Sequence edits in a minibinder against toxin CcdB

The target is toxin CcdB from Sphingobium.

Target sequence: MARFGVYRLPDDSLVLDCQSDYVDHLGTRLVVPLLHPGTMPAALPALHPCFDIDGERLMMATHLAGAVHSRLLKNPVTMLHHHHAIMRAIDTLLTGF

Starting binder sequence: SKDYDVGTMSKVMAVFLAEGGARAVIKNSKTPEDIRRGTRNVVEAVVKKNKFPISEKSVDAVVEMLVDLKLNTETVKKHLARMS

The two are predicted to dock like this:
Amino acid sequence: MARFGVYRLPDDSLVLDCQSDYVDHLGTRLVVPLLHPGTMPAALPALHPCFDIDGERLMMATHLAGAVHSRLLKNPVTMLHHHHAIMRAIDTLLTGF
Amino acid sequence: SKDYDVGTMSKVMAVFLAEGGARAVIKNSKTPEDIRRGTRNVVEAVVKKNKFPISEKSVDAVVEMLVDLKLNTETVKKHLARMS
Repeated sequence: MARFGVYRLPDDSLVLDCQSDYVDHLGTRLVVPLLHPGTMPAALPALHPCFDIDGERLMMATHLAGAVHSRLLKNPVTMLHHHHAIMRAIDTLLTGF
Repeated sequence: SKDYDVGTMSKVMAVFLAEGGARAVIKNSKTPEDIRRGTRNVVEAVVKKNKFPISEKSVDAVVEMLVDLKLNTETVKKHLARMS
């Protein structure tokens, strides 16, 4: 598992690992689902960035952040390099800015 | 060791965030240790208020994950730097 890895879970959903590599011993990771973009109003435009992942445009659903078992994050589909956009979304979630 | 209750952990995090817990902790903190202590206190209050059936091990993990996220945000880094 690695921070900013994209993983396919057993239920076929895609998640983005947002946990620091310093906290890699817990047996759980904090992940954010990657969903198809909807028509949701952009009240906090930095909260839900979109990325092109394997030819699909997917949205980081930051408000749905949750925990998964670390053992589910073994073979990433890809790694995202949009570090500033991802960290901005998390900052917005935590601070409201 | 036992498996974590990731479903309940996710519910605890959702309630913590929806009630403004992260912002409240940041506002009242001067040091990284204040962030850790404040985060734990608010998480424990959420668990108690909502009677979430969650192990201490899973509570510890929720606190560690939330603390790690806060200490890595630019807004929190700037806030703590001003307090030093």

Every structure and every effect on binding described here is predicted by computation rather than measured.

(1) The mutant p.Asp3Glu + p.Tyr4Gln + p.Glu74Asp is computed to be strongly unfavorable, and the starting sequence remains the working design. In the binder's opening loop, Asp3 forms a salt bridge with target Arg71 and rests on target His69, while Tyr4 lies against target Gly27 and Thr28. Binder Glu74 only grazes the target. The edits keep both negative charges and remove an aromatic ring, but the mutant has no reliable pose to show which change matters.

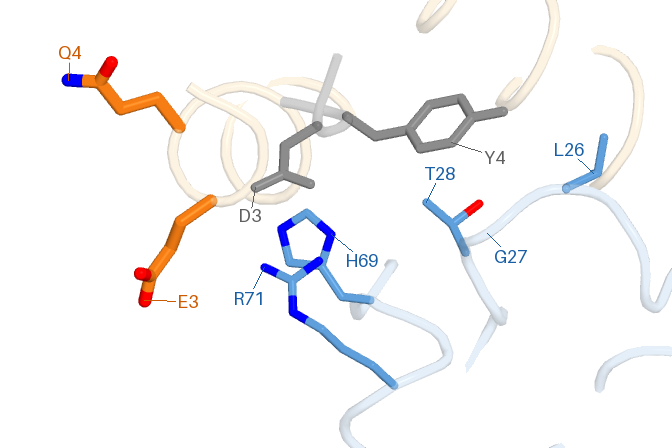
Edits p.Tyr4Gln and p.Asp3Glu laid onto the earlier pose, with old side chains gray, new ones orange, and target Gly27, Thr28, His69 and Arg71 blue. Each close-up shows one of several predicted models, with close polar atoms joined by dashes; the text follows the consensus of the predictions, so the two can differ.

(2) The combination p.Leu17Phe + p.Asn72Gly + p.Thr73Ala is computed to be favorable and becomes the working design. In binder helix 1, Phe17 takes over the leucine's contact with target Leu93, offering a broader hydrophobic face. Binder Gly72 and Ala73 trim the end of helix 4 and the following loop, staying near target Met87 and Asp91 respectively. Binder Lys77 gains a salt bridge to that aspartate, while binder Thr75 loses a hydrogen bond to it. No single edit can be credited.

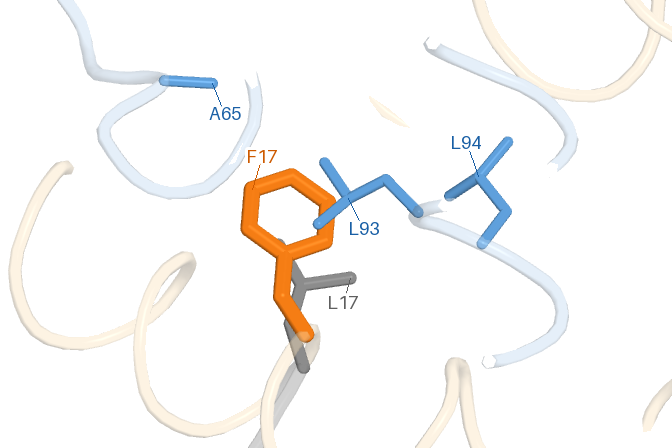
Edit p.Leu17Phe beside target Ala65, Leu93 and Leu94.

(3) For p.Met9Phe + p.Gly21His + p.Leu80Arg, the effect is computed to be strongly unfavorable, and the edits are dropped. Binder Met9 lies on the target's strand residues Thr28 and Ala67, where a rigid ring may fit less easily than a flexible chain. Binder Leu80 gives up a nonpolar side chain that touches target His84, and binder Gly21 has no consistent contact to lose. The mutant cannot be placed with confidence, so the cause stays open.

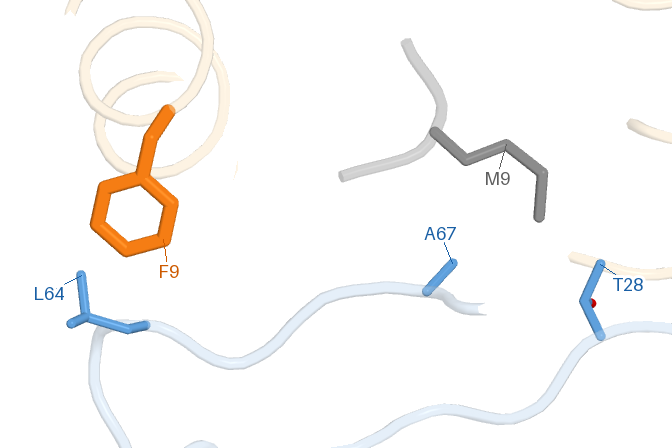
Edit p.Met9Phe laid onto the earlier pose, with target Thr28, Leu64 and Ala67.

(4) The pair p.Glu74Ala + p.Val76Ala is computed to be neutral, leaving the working design unchanged. Both sites are in binder helix 5. The first edit removes a negative charge near target Asp91; the second keeps contact with target Met87 but loses target His84. Relief of repulsion may offset the lost packing, or neither may matter much.

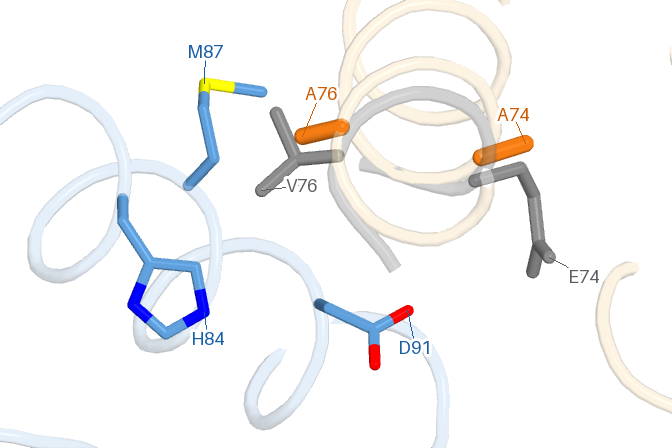
Edits p.Val76Ala and p.Glu74Ala with target His84, Met87 and Asp91.

(5) The mutant p.Leu69Phe + p.Thr75Val is computed to be strongly unfavorable and is set aside. Leu69, in binder helix 4, sits in a hydrophobic patch formed by target Cys18, Leu30 and Ile90, whereas binder Thr75 has no stable contact. Both replacements are nonpolar, yet no dependable pose emerges, and the old contacts do not explain why.

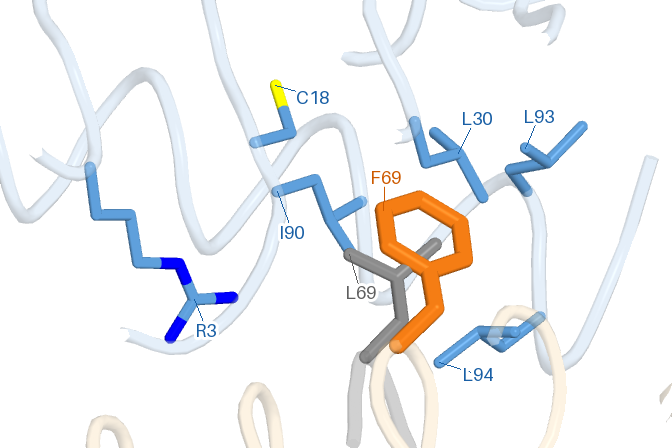
Edit p.Leu69Phe among target Cys18, Leu30, Ile90, Leu93 and Leu94.

(6) The set p.Asp3Glu + p.Glu74Asp + p.Thr75Val is computed to be strongly favorable and is carried forward. Binder Asp3 lacks a lasting contact in the working design, but the longer glutamate forms a hydrogen bond with target His69 and a salt bridge with target Arg71. Binder Asp74 still faces the like charge of target Asp91, and binder Val75 makes no consistent contact. Elsewhere, binder Glu64 gains a hydrogen bond to target His25. Added reach at binder position 3 may help, although all three edits have also appeared in unfavorable mutants, so context evidently matters.

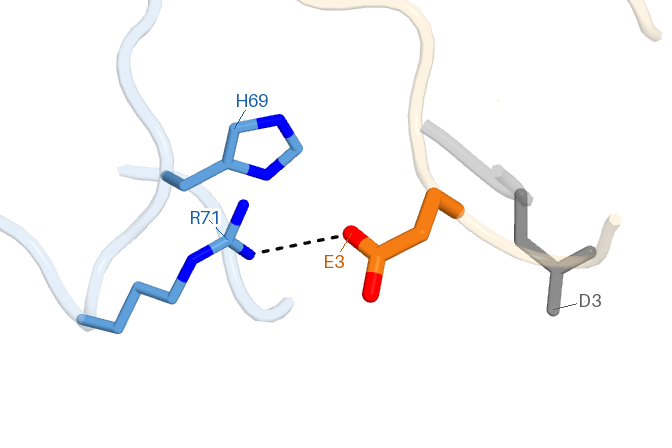
Edit p.Asp3Glu with target His69 and Arg71.

(7) With p.Leu66Phe + p.Gly72Val, the result is computed to be strongly unfavorable, and neither edit is kept. Both enlarge residues of binder helix 4 that only skim the target: Phe66 now presses on target Leu94, and Val72 on target Arg3 and Met87. Meanwhile, binder Met13 loses target Ala67, binder Leu69 loses target Cys18, and the hydrogen bond to target His25 disappears. The added bulk may shift the binder at the expense of existing contacts.

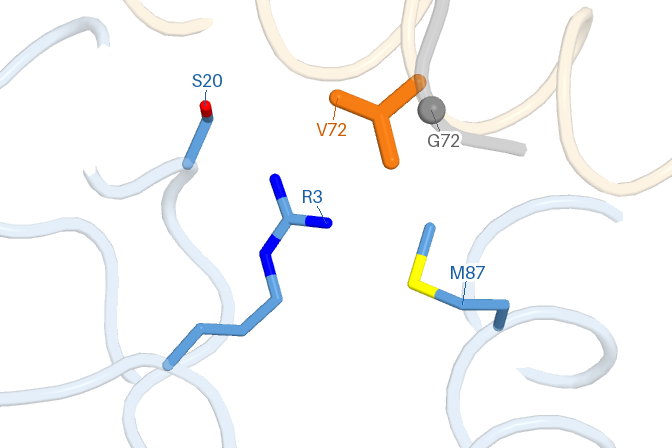
Edit p.Gly72Val with target Arg3, Ser20 and Met87.

(8) The mutant p.Tyr4Trp + p.Val6Leu + p.His79Gln is computed to be strongly unfavorable and is discarded. Binder Tyr4 hydrogen-bonds to the backbone of target Leu26 and lies along target residues 26 to 28. Binder Val6 fits against the target strand at Ala67, Val68 and His69, while binder His79 is peripheral. Larger side chains may sit poorly against these surfaces, but there is no trustworthy pose to confirm it.

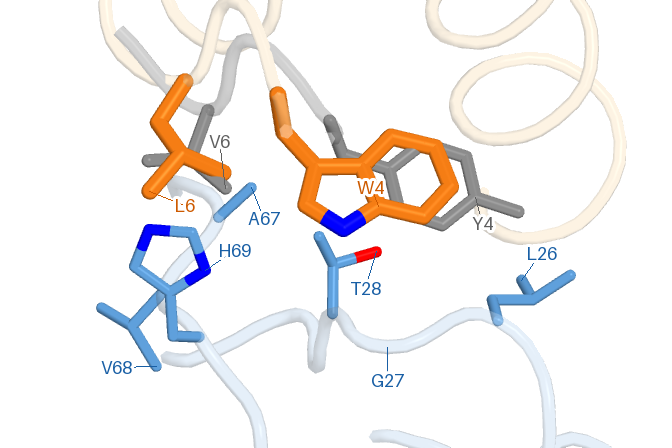
Edits p.Val6Leu and p.Tyr4Trp with target Leu26 to Thr28 and Ala67 to His69.

(9) Together, p.Tyr4Glu + p.Phe17Tyr + p.Leu66Lys are computed to be strongly unfavorable, so the working design stands. Binder Phe17 nestles against target Ala65, Leu93 and Leu94, and binder Leu66 lies at the edge of that last leucine. A hydroxyl and a positive charge in these nonpolar surroundings would plausibly be costly to shield from water. The binder also loses its Tyr4 ring, and no confident placement is found.

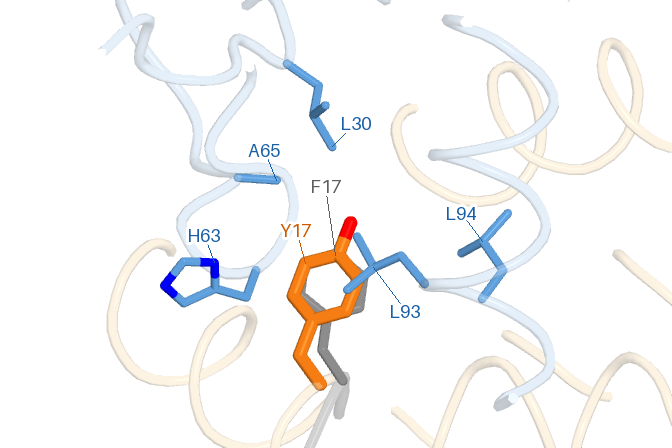
Edit p.Phe17Tyr laid onto the earlier pose, with target Leu30, Ala65, Leu93 and Leu94.

(10) The combination p.Phe17Val + p.Glu64Phe + p.Asp68Leu is computed to be strongly unfavorable and is not retained. In binder helix 4, Asp68 hydrogen-bonds to target Gln19 and Ser20, and Glu64 to target His25. Nonpolar side chains cannot make these bonds, and valine offers the target's leucines less surface than binder Phe17 does. Any of these losses could contribute to the lack of a settled pose.

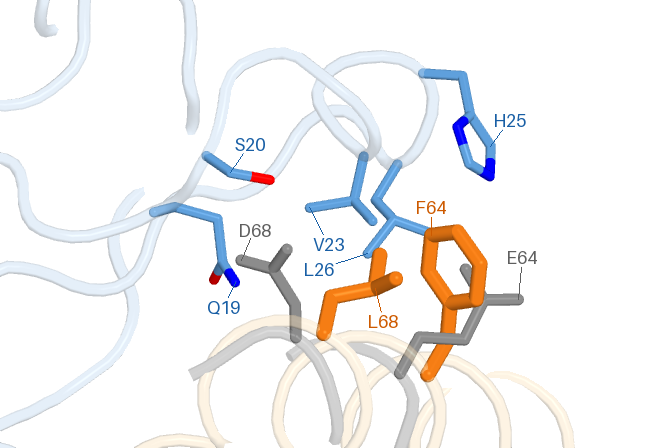
Edits p.Asp68Leu and p.Glu64Phe laid onto the earlier pose, with target Gln19, Ser20, Val23, His25 and Leu26.

(11) The mutant p.Tyr4Ser + p.Glu64Trp + p.Leu69Phe is computed to be strongly unfavorable and goes no further. Binder Tyr4 and Glu64 both touch target Leu26, so shrinking one and enlarging the other remodels the contact with that loop. A ring also enters the patch around target Leu30. With no reliable structure for the mutant, these effects cannot be separated.

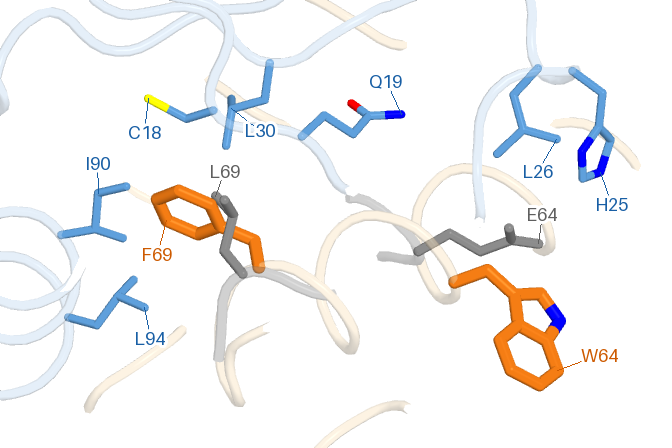
Edits p.Leu69Phe and p.Glu64Trp with target Cys18, His25, Leu26, Leu30 and Ile90.

(12) For p.Arg23Tyr + p.Leu69Phe + p.Leu80Ser, the change is computed to be strongly unfavorable and is rejected. In binder helix 2, Arg23 lies along target Leu94, Thr95 and Gly96, whereas tyrosine makes only a backbone hydrogen bond to the leucine. Binder Phe69 reaches target Leu94 but leaves target Cys18, and binder Ser80 swaps packing on target His84 for a hydrogen bond. Binder Lys27, Glu64 and Met65 also lose interactions, suggesting a broadly loosened fit.

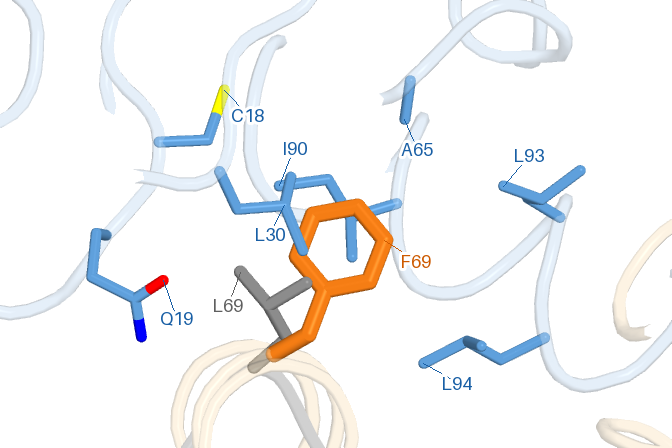
Edit p.Leu69Phe with target Cys18, Leu30, Ile90 and Leu94.

(13) The set p.Phe17Leu + p.Met65Pro + p.Lys70Arg is computed to be strongly unfavorable, and the working design is unchanged. Binder Met65 spans target Gln19, Arg29, Leu30 and Ala67, with a backbone hydrogen bond to the glutamine. Proline lacks that reach and tends to distort a helix, making it a likely cause of the uncertain pose. The other edits restore the binder's original Leu17 and retain a positive charge beside target Leu94.

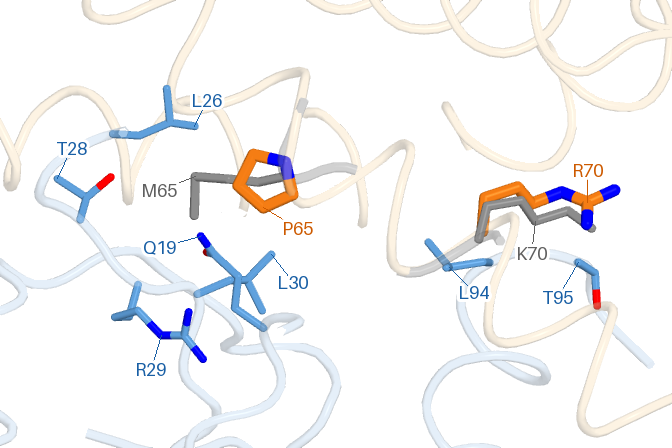
Edits p.Met65Pro and p.Lys70Arg with target Gln19, Arg29, Leu30 and Leu94.

(14) The pair p.Leu69Phe + p.Lys70Met is computed to be favorable and becomes the working design. Binder Phe69 keeps the contacts with target Cys18, Leu30 and Ile90 and extends to target Leu93 and Leu94. Binder Met70 lies on that same Leu94, as lysine does, but without a charge. Binder Ala22 joins this patch, while binder Met13 and Phe17 each give up a target alanine. A more continuous hydrophobic surface may explain the gain. Since the ring also appears in mutants 5, 11 and 12, its value probably depends on the accompanying residues.

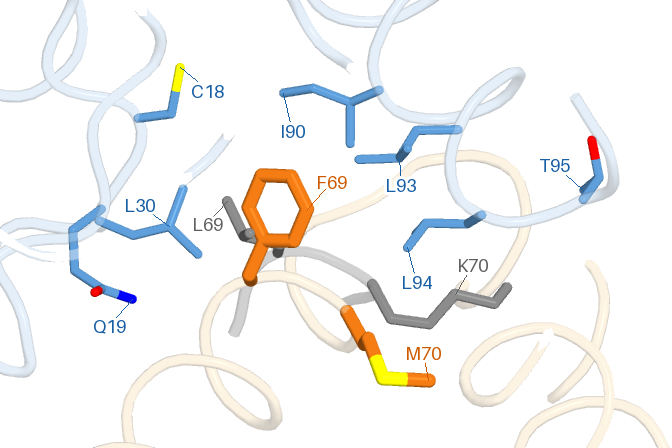
Edits p.Leu69Phe and p.Lys70Met with target Cys18, Leu30, Ile90, Leu93 and Leu94.

(15) The mutant p.Tyr4Thr + p.Glu64Trp + p.Phe69Asn is computed to be strongly unfavorable and is dropped. Asparagine puts a small polar group where binder Phe69 covers the hydrophobic patch from target Cys18 to Leu94, a plausible reason why no convincing pose remains. The other edits alter both binder side chains that meet target Leu26 and may also contribute.

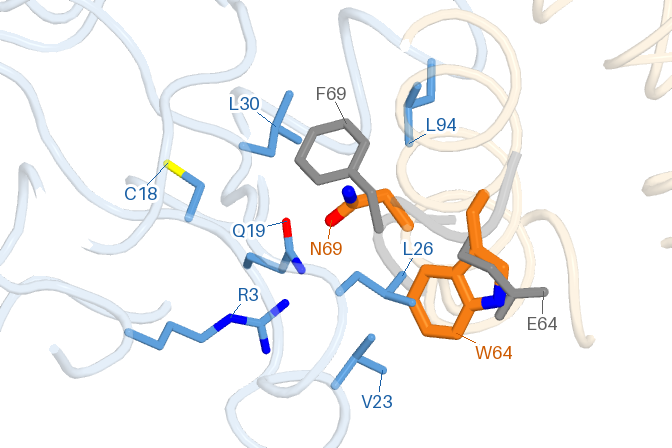
Edits p.Phe69Asn and p.Glu64Trp with target Cys18, Leu26, Leu30 and Leu94.

(16) Combined, p.Val6Ala + p.Glu64Asp + p.Met70His are computed to be strongly unfavorable and are not adopted. Alanine offers less surface to the target strand from Ala67 to His69, aspartate has less reach toward target Leu26, and histidine brings polarity to target Leu94. The mutant has no secure pose. Alongside mutant 8, this hints at a size preference at binder position 6, though neither isolates it.

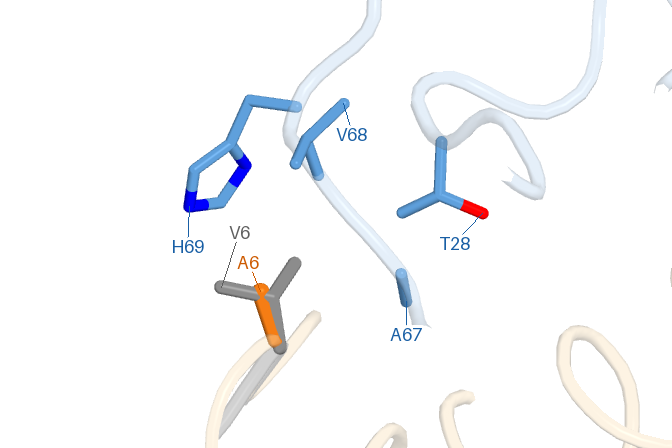
Edit p.Val6Ala laid onto the earlier pose, with target Thr28, Ala67, Val68 and His69.

(17) The mutant p.Tyr4Arg + p.Ala61Ile + p.Glu64Ile is computed to be neutral, so the working design stays. Binder Arg4 retains none of the tyrosine's contacts. In binder helix 4, Ile64 still touches target Leu26, and Ile61 only brushes the target. Contact with target Thr28 passes from binder Met9 to Met65. The isoleucines may compensate, but Tyr4 is evidently dispensable in this setting, which cautions against blaming earlier losses on its removal.

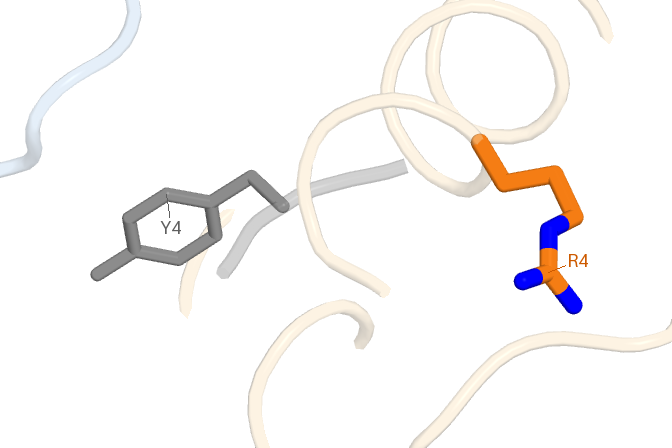
Edit p.Tyr4Arg, with the old binder laid onto the new pose and no target residue near enough to draw.

The best design overall is mutant 14, which also carries the edits of mutants 2 and 6. It has a confidently predicted interface and is computed to be strongly favorable relative to the start.

Final binder sequence: SKEYDVGTMSKVMAVFFAEGGARAVIKNSKTPEDIRRGTRNVVEAVVKKNKFPISEKSVDAVVEMLVDFMLGADVVKKHLARMS

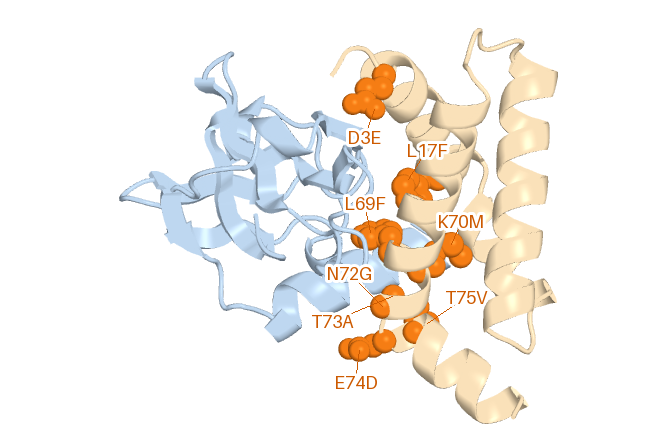
The final complex, with the target pale blue, the binder pale orange and side chains that differ from the start as orange spheres.

The predictions favor a binder that covers the hydrophobic surface of target Cys18, Leu30, Ile90, Leu93 and Leu94. Binder Phe17, Met65, Phe69 and Met70 do this, with the ring at 69 favored only in the mutant that also has Met70. Binder Val6, Met9 and Met13 supply nonpolar side chains along the target's strands, and binder Ser10 hydrogen-bonds to the backbone of target Ala67. Binder Asp68 provides a polar partner for target Gln19 and Ser20.

The edges appear more flexible. Binder positions 4 and 64 can change together without predicted cost, and binder Glu3 arrives with a large gain, although its salt bridge is absent from the final model. Because the edits come in groups, the cautions are inferences: the predictions argue against polar groups at binder positions 17, 66 and 69, extra bulk at 66 and 72 together, resizing Val6, proline within helix 4, and removing the hydrogen bonds of Asp68.